# A nanobody interface on molybdopterin adenylyltransferase

The nanobody covered a largely nonpolar surface of molybdopterin adenylyltransferase from Actinomycetales, formed by a stretch of β-strand and the helices on either side of it. Charged side chains projected from the flanking helices. All binding effects reported here, like the structures, came from computational prediction, and none was measured.

Target sequence, possibly a single domain of the enzyme: MSVAAIPESADILETEIRDALGAGARFILVLGGSGFGVGNYAPEVVRSLVEVEIPGIAEQIRAHGLTNTPLSGLSREVVGVTARDSSGALLVSSPGSRGGALDTLEVVTPLLGAIFHQLDEER

Starting nanobody sequence: DVQLVESGGGLVHPGGSLRLSCAASGRTDNIATMGWFRQAPGKDREFVAAINFILDSTYYADSVQGRFTISRDNDKNSVYLQMNSLKPEDTAVYYCAARNLVIFNFPPQTFAYWGRGTQVTVSS

Co-folded model of the target and the binder:
Amino acid sequence: MSVAAIPESADILETEIRDALGAGARFILVLGGSGFGVGNYAPEVVRSLVEVEIPGIAEQIRAHGLTNTPLSGLSREVVGVTARDSSGALLVSSPGSRGGALDTLEVVTPLLGAIFHQLDEER
Amino acid sequence: DVQLVESGGGLVHPGGSLRLSCAASGRTDNIATMGWFRQAPGKDREFVAAINFILDSTYYADSVQGRFTISRDNDKNSVYLQMNSLKPEDTAVYYCAARNLVIFNFPPQTFAYWGRGTQVTVSS
């Protein structure tokens, strides 16, 4: 048994994501909070909201970032879908720096068509 | 936490111009989007303009396209809304808003941080 307290800002982030999902967003990139230090809770929040993780995409993001810096390996990105059908949205936690966010988008953007095609076939 | 403070509102005649500023403070490093919304009496809060900090792209509501320009300074602490050719229909409280999410629409519900608003009145 473990007891974990989610910081107040993690609650705000979860609410922000849930509001975006309710407004119809199907691709949500969460900027920042992906390291391992205090206050870095975005991967945990995203993991709590996805039904299915897609760890290969997270690996691709870190591998892409490694071409520029060994520090890419310190990032704890999570990628997944909130449902297995057309109601599902893709959630991505991303490093907070502009370079890290652009690396994330470079990896994820070409995959969006395939991801949503799969979800929309499942009805 | 992020705090947003608007300034630059006021009273102006139709056809005039105003420039709104929004200063962000606190944990601003992870802001992905900043924008402007407005609310006239008796109406819902509506989107005016936004700037995406990752893509350096700008977005405008149809009603202000070509008249309003959103911009930011290089240090990323301030966002501006240049409002030209103002009409009485632009009268509203203007709110600065921010979020940590990159998404491609602008419902007010997707913005986590809000300023207190600044009044813009366009009247003869």

Residues are numbered sequentially along each chain, without an antibody numbering scheme. In the starting model, binder CDR3 ran along the target strand from Phe27 to Leu31 and reached the helix bearing Glu16, Ala20 and Ala23. CDR2 met the opposite helix around Arg98, and CDR1 lay near the target's Leu31. Each mutant was made from and compared with the best design up to that point, termed the parent.

## CDR3 along the target strand

Predicted binding affinity following I103P in CDR3 was lower. The binder's Ile103 had rested against Ile28 of the target, whereas the proline mutant could not be placed reliably. Proline has no amide hydrogen and restricts the backbone, so it may have distorted the segment that paired with the target strand. Ile103 was retained.

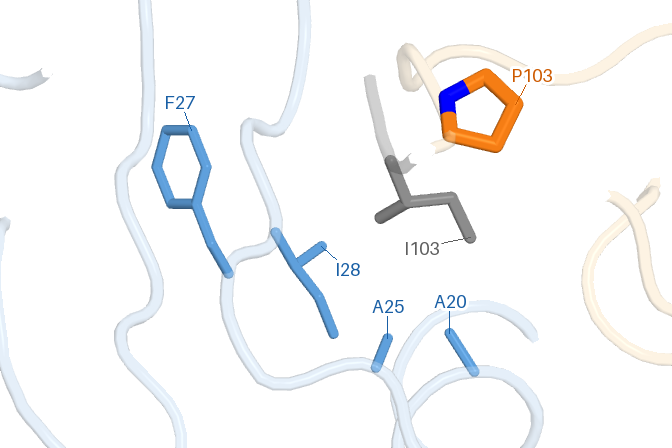
I103P is overlaid on the parent's pose near target Ala20, Ala25, Phe27 and Ile28, with the old side chain in gray, the new one in orange and target residues in blue. Each close-up shows one of several predicted models, with close polar atoms joined by dashes; the discussion ignores those that don't recur across predictions.

Computationally, the binder carrying N100T in CDR3 bound favorably compared with the parent. Asn100 had made a backbone hydrogen bond to the target's Glu16 and had paired main chain to main chain with its Leu31. Thr100 kept the former and added a hydrogen bond to Glu16, but gave up the Leu31 pairing. Binder Asn30 and Ile103 also lost their packing against target Gly32 and Ile28, respectively. A short hydroxyl-bearing side chain is a good partner for a carboxylate, which plausibly outweighed these losses. This mutant became the parent.

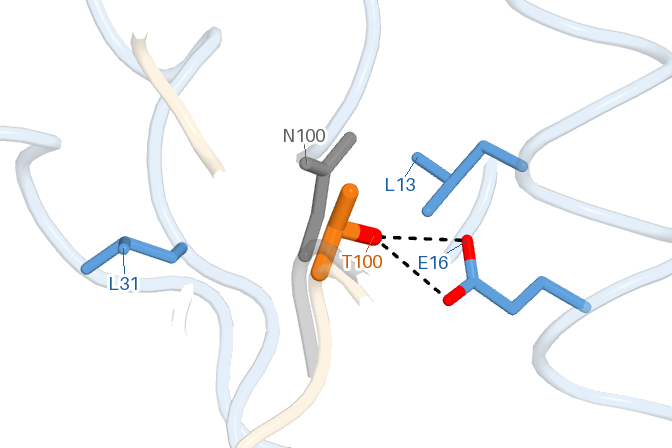
N100T is shown with target Leu13, Glu16 and Leu31.

## CDR2 and CDR1 at the flank

When the CDR2 mutant F53L was set against the parent, its predicted binding was inferior. Both phenylalanine and leucine only grazed the target's Arg98, so the contacts did not account for the difference. The ring may have helped to shape the loop, and Phe53 was kept.

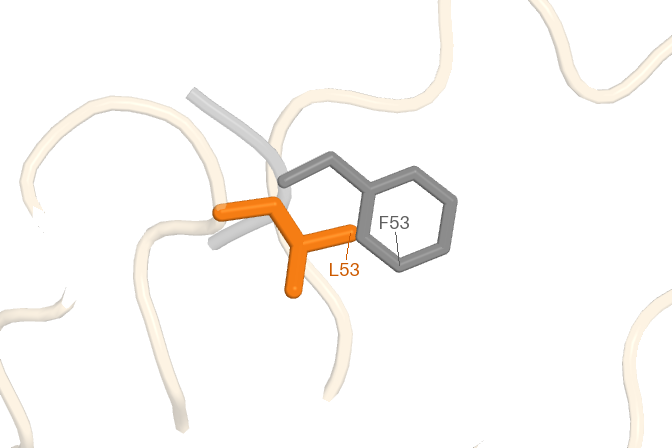
F53L is shown alone, with no target residue near enough to be drawn.

The L55S mutant, also in CDR2, was expected to bind much less strongly. The binder's Leu55 had leaned on Leu105 of the target helix, and with serine the model found no dependable binding arrangement. A small polar side chain probably could not replace that hydrophobic contact. The substitution was discarded.

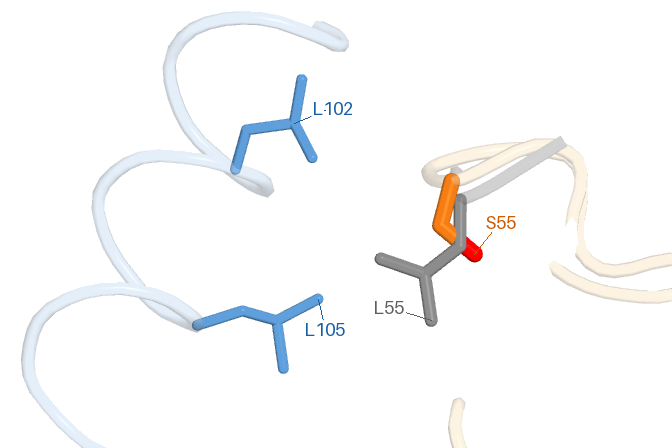
L55S is shown with target Leu102 and Leu105.

In this binder, N30D in CDR1 sharply reduced predicted binding. Asn30 had made only glancing contact with target Leu31, Gly32, Gly33 and Gly96, yet the mutant's position on the target was uncertain. Aspartate is similar in shape but charged, and it may have been poorly accommodated near the backbone carbonyls of these glycines. The parent was unchanged.

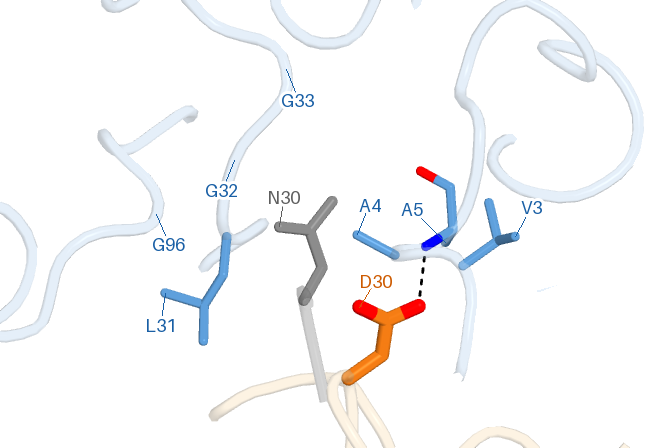
N30D is shown with target Val3, Ala4, Ala5, Leu31, Gly32, Gly33 and Gly96.

## CDR3 between the helices

Modelled affinity following A112T in CDR3 was far lower. The binder's Ala112 had packed against the target's Glu16, and no reliable complex emerged with threonine. Although threonine had suited position 100 beside the same glutamate, here its branched side chain may have needed more room than was available. Alanine remained.

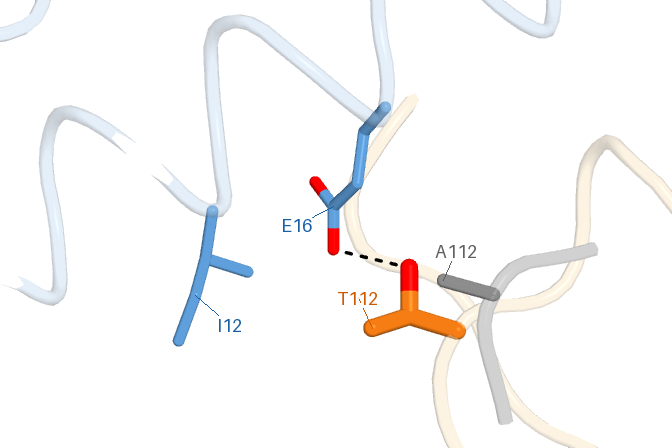
A112T is shown with target Ile12 and Glu16.

In the calculations, the binder carrying V102F in CDR3 bound far more favorably than the parent. Val102 had packed on the target's Leu29 and formed a main-chain hydrogen bond with it. Phe102 preserved both interactions and extended to target Phe27 and Leu105, while binder Ile103 regained its contact with target Ile28. The aromatic ring appeared to fill a hydrophobic space between strand and helix that valine was too short to span. V102F was carried forward.

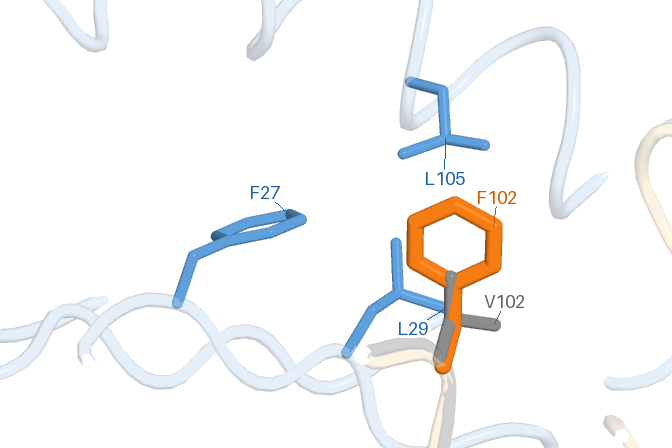
V102F is shown with target Phe27, Leu29 and Leu105.

A CDR3 mutant combining T100N, F104L and Q109E was compared with this parent, and its predicted binding was markedly inferior. Asn100 recovered the backbone pairing with target Leu31 but lacked the hydrogen bonds that Thr100 had made to Glu16. Phe104 had packed on target Phe27 and Leu112, whereas Leu104 held no persistent contact. Position 109 stayed marginal, brushing target Asp19 and Ala23 but no longer Ala20, and binder Ile103 came away from target Ile28. The lost hydrogen bonds and aromatic packing could both have contributed, but this mutant did not separate them. The combination was rejected.

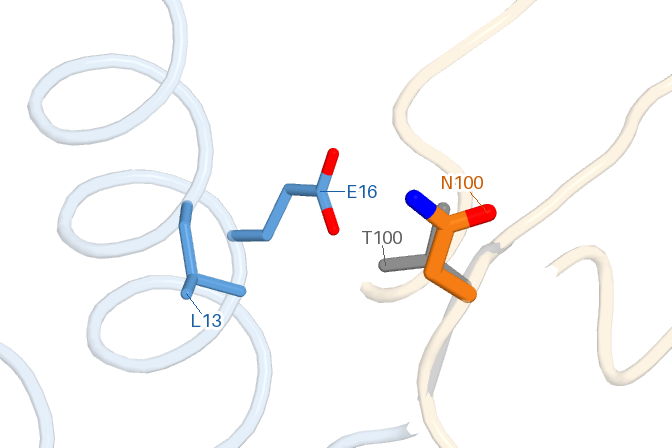
T100N is shown with target Leu13 and Glu16.

The single mutant F104T was predicted to bind less strongly. Like leucine before it, threonine failed to maintain the contacts of binder Phe104 with target Phe27 and Leu112. Together, the two replacements suggested that this patch required the reach and flat face of an aromatic ring. Phe104 was retained.

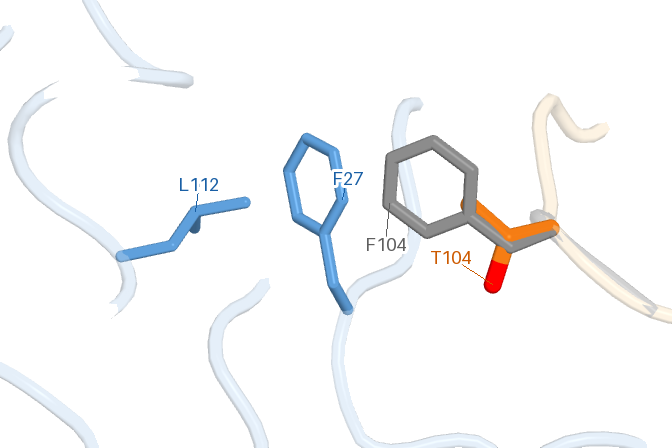
F104T is shown with target Phe27 and Leu112.

## The rim and center of the interface

Introduced together, I31R and T33A in CDR1 and Q109E in CDR3 boosted predicted binding. Binder positions 31 and 33 had no consistent target contact before or after substitution, and Glu109, like Gln109, only skimmed target Asp19, Ala20 and Ala23. Elsewhere, binder Ala32 and Pro107 lost their packing on target Leu31 and Ala23, respectively, and the salt bridge from binder Asp56 to target Arg98 disappeared. The contacts therefore did not explain the gain, and no single substitution could be credited with it. The triple mutant became the parent.

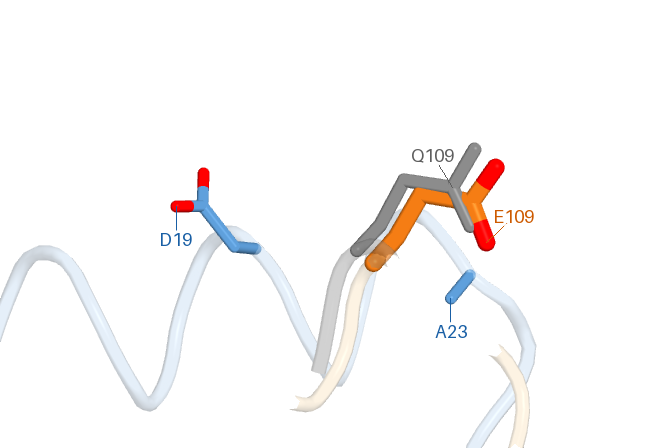
Q109E is shown with target Asp19 and Ala23.

Computed affinity following the reversion T100N, now made alone, was lower. In this parent, Thr100 both hydrogen-bonded to the target's Glu16 and packed against it, whereas Asn100 made only faint contact with Glu16 and Leu31. This agreed with the earlier substitutions at this position and supported the inference that threonine engaged the glutamate better. Thr100 stayed.

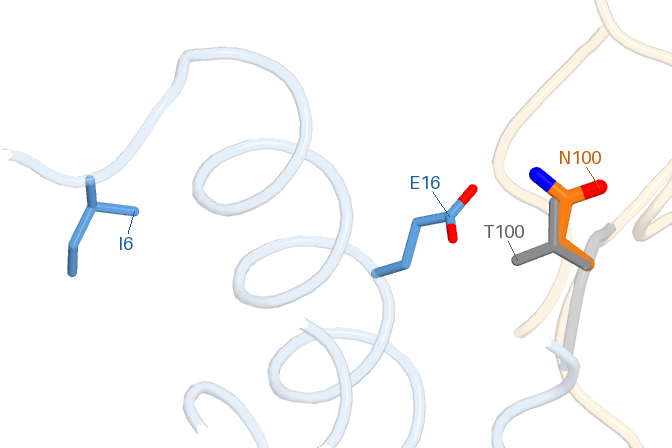
T100N is shown with target Ile6 and Glu16.

Computationally, the binder carrying F102I compared very unfavorably with the parent. Phe102 had bridged target Phe27, Leu29 and Leu105 while pairing with the Leu29 backbone, but the isoleucine mutant did not settle into a credible binding mode. Isoleucine, like the original valine, is β-branched and shorter than phenylalanine, so hydrophobicity alone seemed insufficient here. The substitution was not adopted.

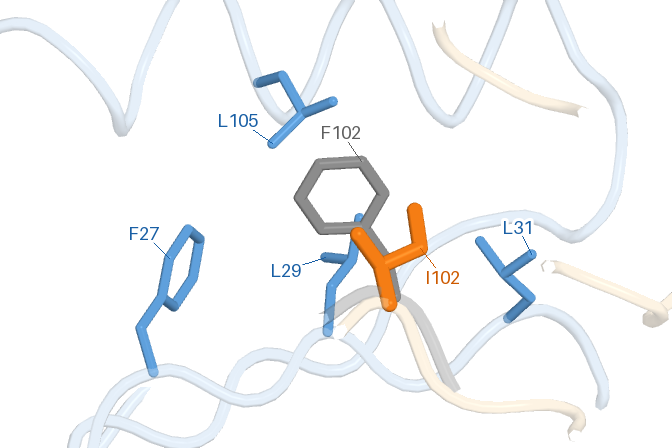
F102I is shown with target Phe27, Leu29, Leu31 and Leu105.

A mutant bearing L101A, F102L and Y113A, all in CDR3, was set against the parent, and its modelled binding was greatly inferior. Binder Leu101 had nestled among target Glu16, Ile17, Ile28 and Val30, next to the strand contacts of Phe102, while Tyr113 had only brushed target Ile12. The mutant could not be positioned with confidence. Shrinking adjacent central side chains probably removed much of the hydrophobic packing, although the individual effects were unresolved. The parent was kept.

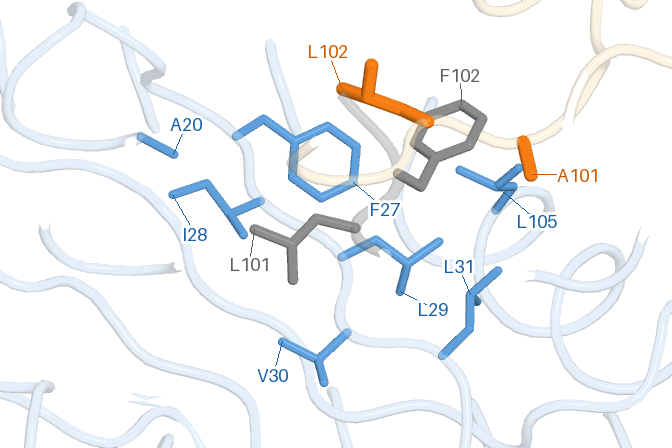
F102L and L101A are shown with target Ala20, Phe27, Ile28, Leu29, Val30, Leu31 and Leu105.

The mutant with R27L in CDR1 and I54F and D56E in CDR2 was expected to bind far less strongly. In the parent, binder Arg27 had no lasting target contact and Asp56 lay at the fringe of target Arg98. Ile54, by contrast, packed on target Leu31, Ala101 and Leu102 and made a backbone hydrogen bond to Arg98. The mutant yielded no trustworthy complex. Crowding by the ring at position 54 was one plausible cause, but that substitution was not tested alone. None of these changes was retained.

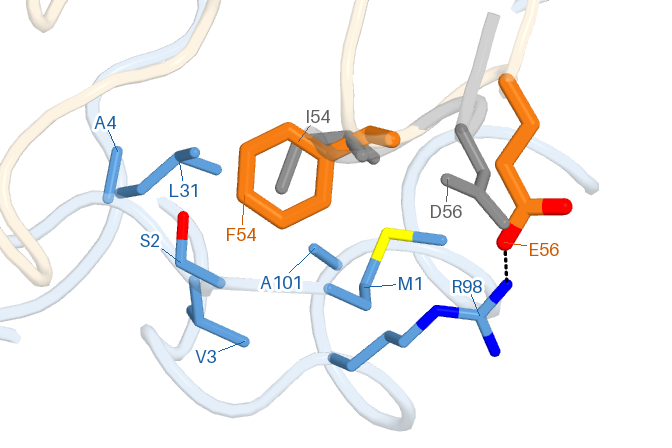
I54F and D56E are shown with target Met1, Ser2, Val3, Ala4, Leu31, Arg98 and Ala101.

In this binder, L101E greatly reduced predicted binding. Leu101 had occupied the site lined by target Ile17, Ile28 and Val30 and bordered by Glu16, and the glutamate mutant had no well-defined placement. Burying a carboxylate among nonpolar groups, next to another acid, would probably be costly. Leu101 was kept.

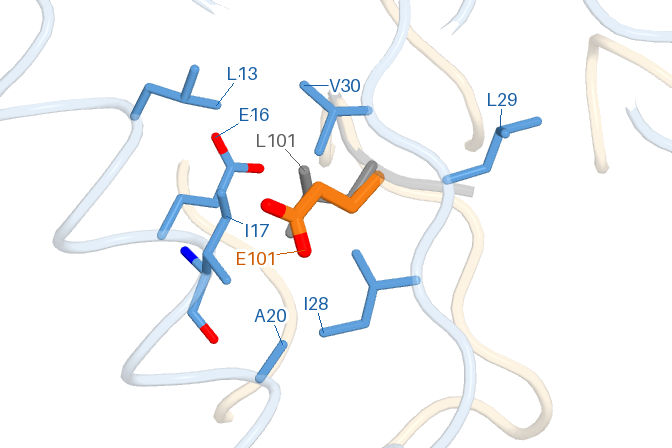
L101E is overlaid on the parent's pose near target Leu13, Glu16, Ile17, Ala20, Ile28, Leu29 and Val30.

## The interface as a whole

The best design carried I31R, T33A, N100T, V102F and Q109E. It was predicted to bind far better than the starting nanobody, and its interface was modelled with confidence.

Final nanobody sequence: DVQLVESGGGLVHPGGSLRLSCAASGRTDNRAAMGWFRQAPGKDREFVAAINFILDSTYYADSVQGRFTISRDNDKNSVYLQMNSLKPEDTAVYYCAARTLFIFNFPPETFAYWGRGTQVTVSS

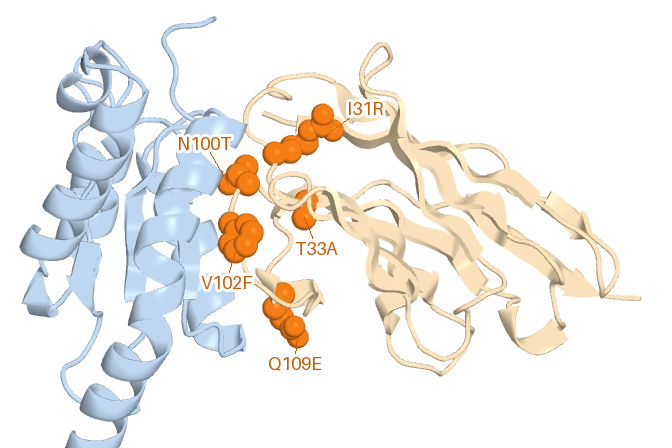
The final complex is shown with the target in pale blue, the binder in pale orange and side chains that differ from the start as orange spheres.

The predictions favored an interface carried by binder positions 100 to 104, with backbone pairing between position 102 and target Leu29. Position 100 preferred threonine to asparagine for engaging target Glu16, and position 101 favored leucine against Ile17, Ile28 and Val30. Phenylalanine was preferred at 102, spanning target Phe27, Leu29 and Leu105, and at 104, against Phe27. Between them, Ile103 covered target Ala25 and Ile28.

Around this core, binder Thr110 and the small Ala112 rested on target Ala20 and Glu16, respectively. In CDR2, Phe53 and Ile54 made backbone hydrogen bonds to target Arg98, and Ile54 added packing on Leu31, Ala101 and Leu102. The modelled outcomes argued against acidic side chains at binder positions 30 and 101, proline at 103, serine at 55, threonine at 112, and smaller replacements for the rings at 53, 102 and 104.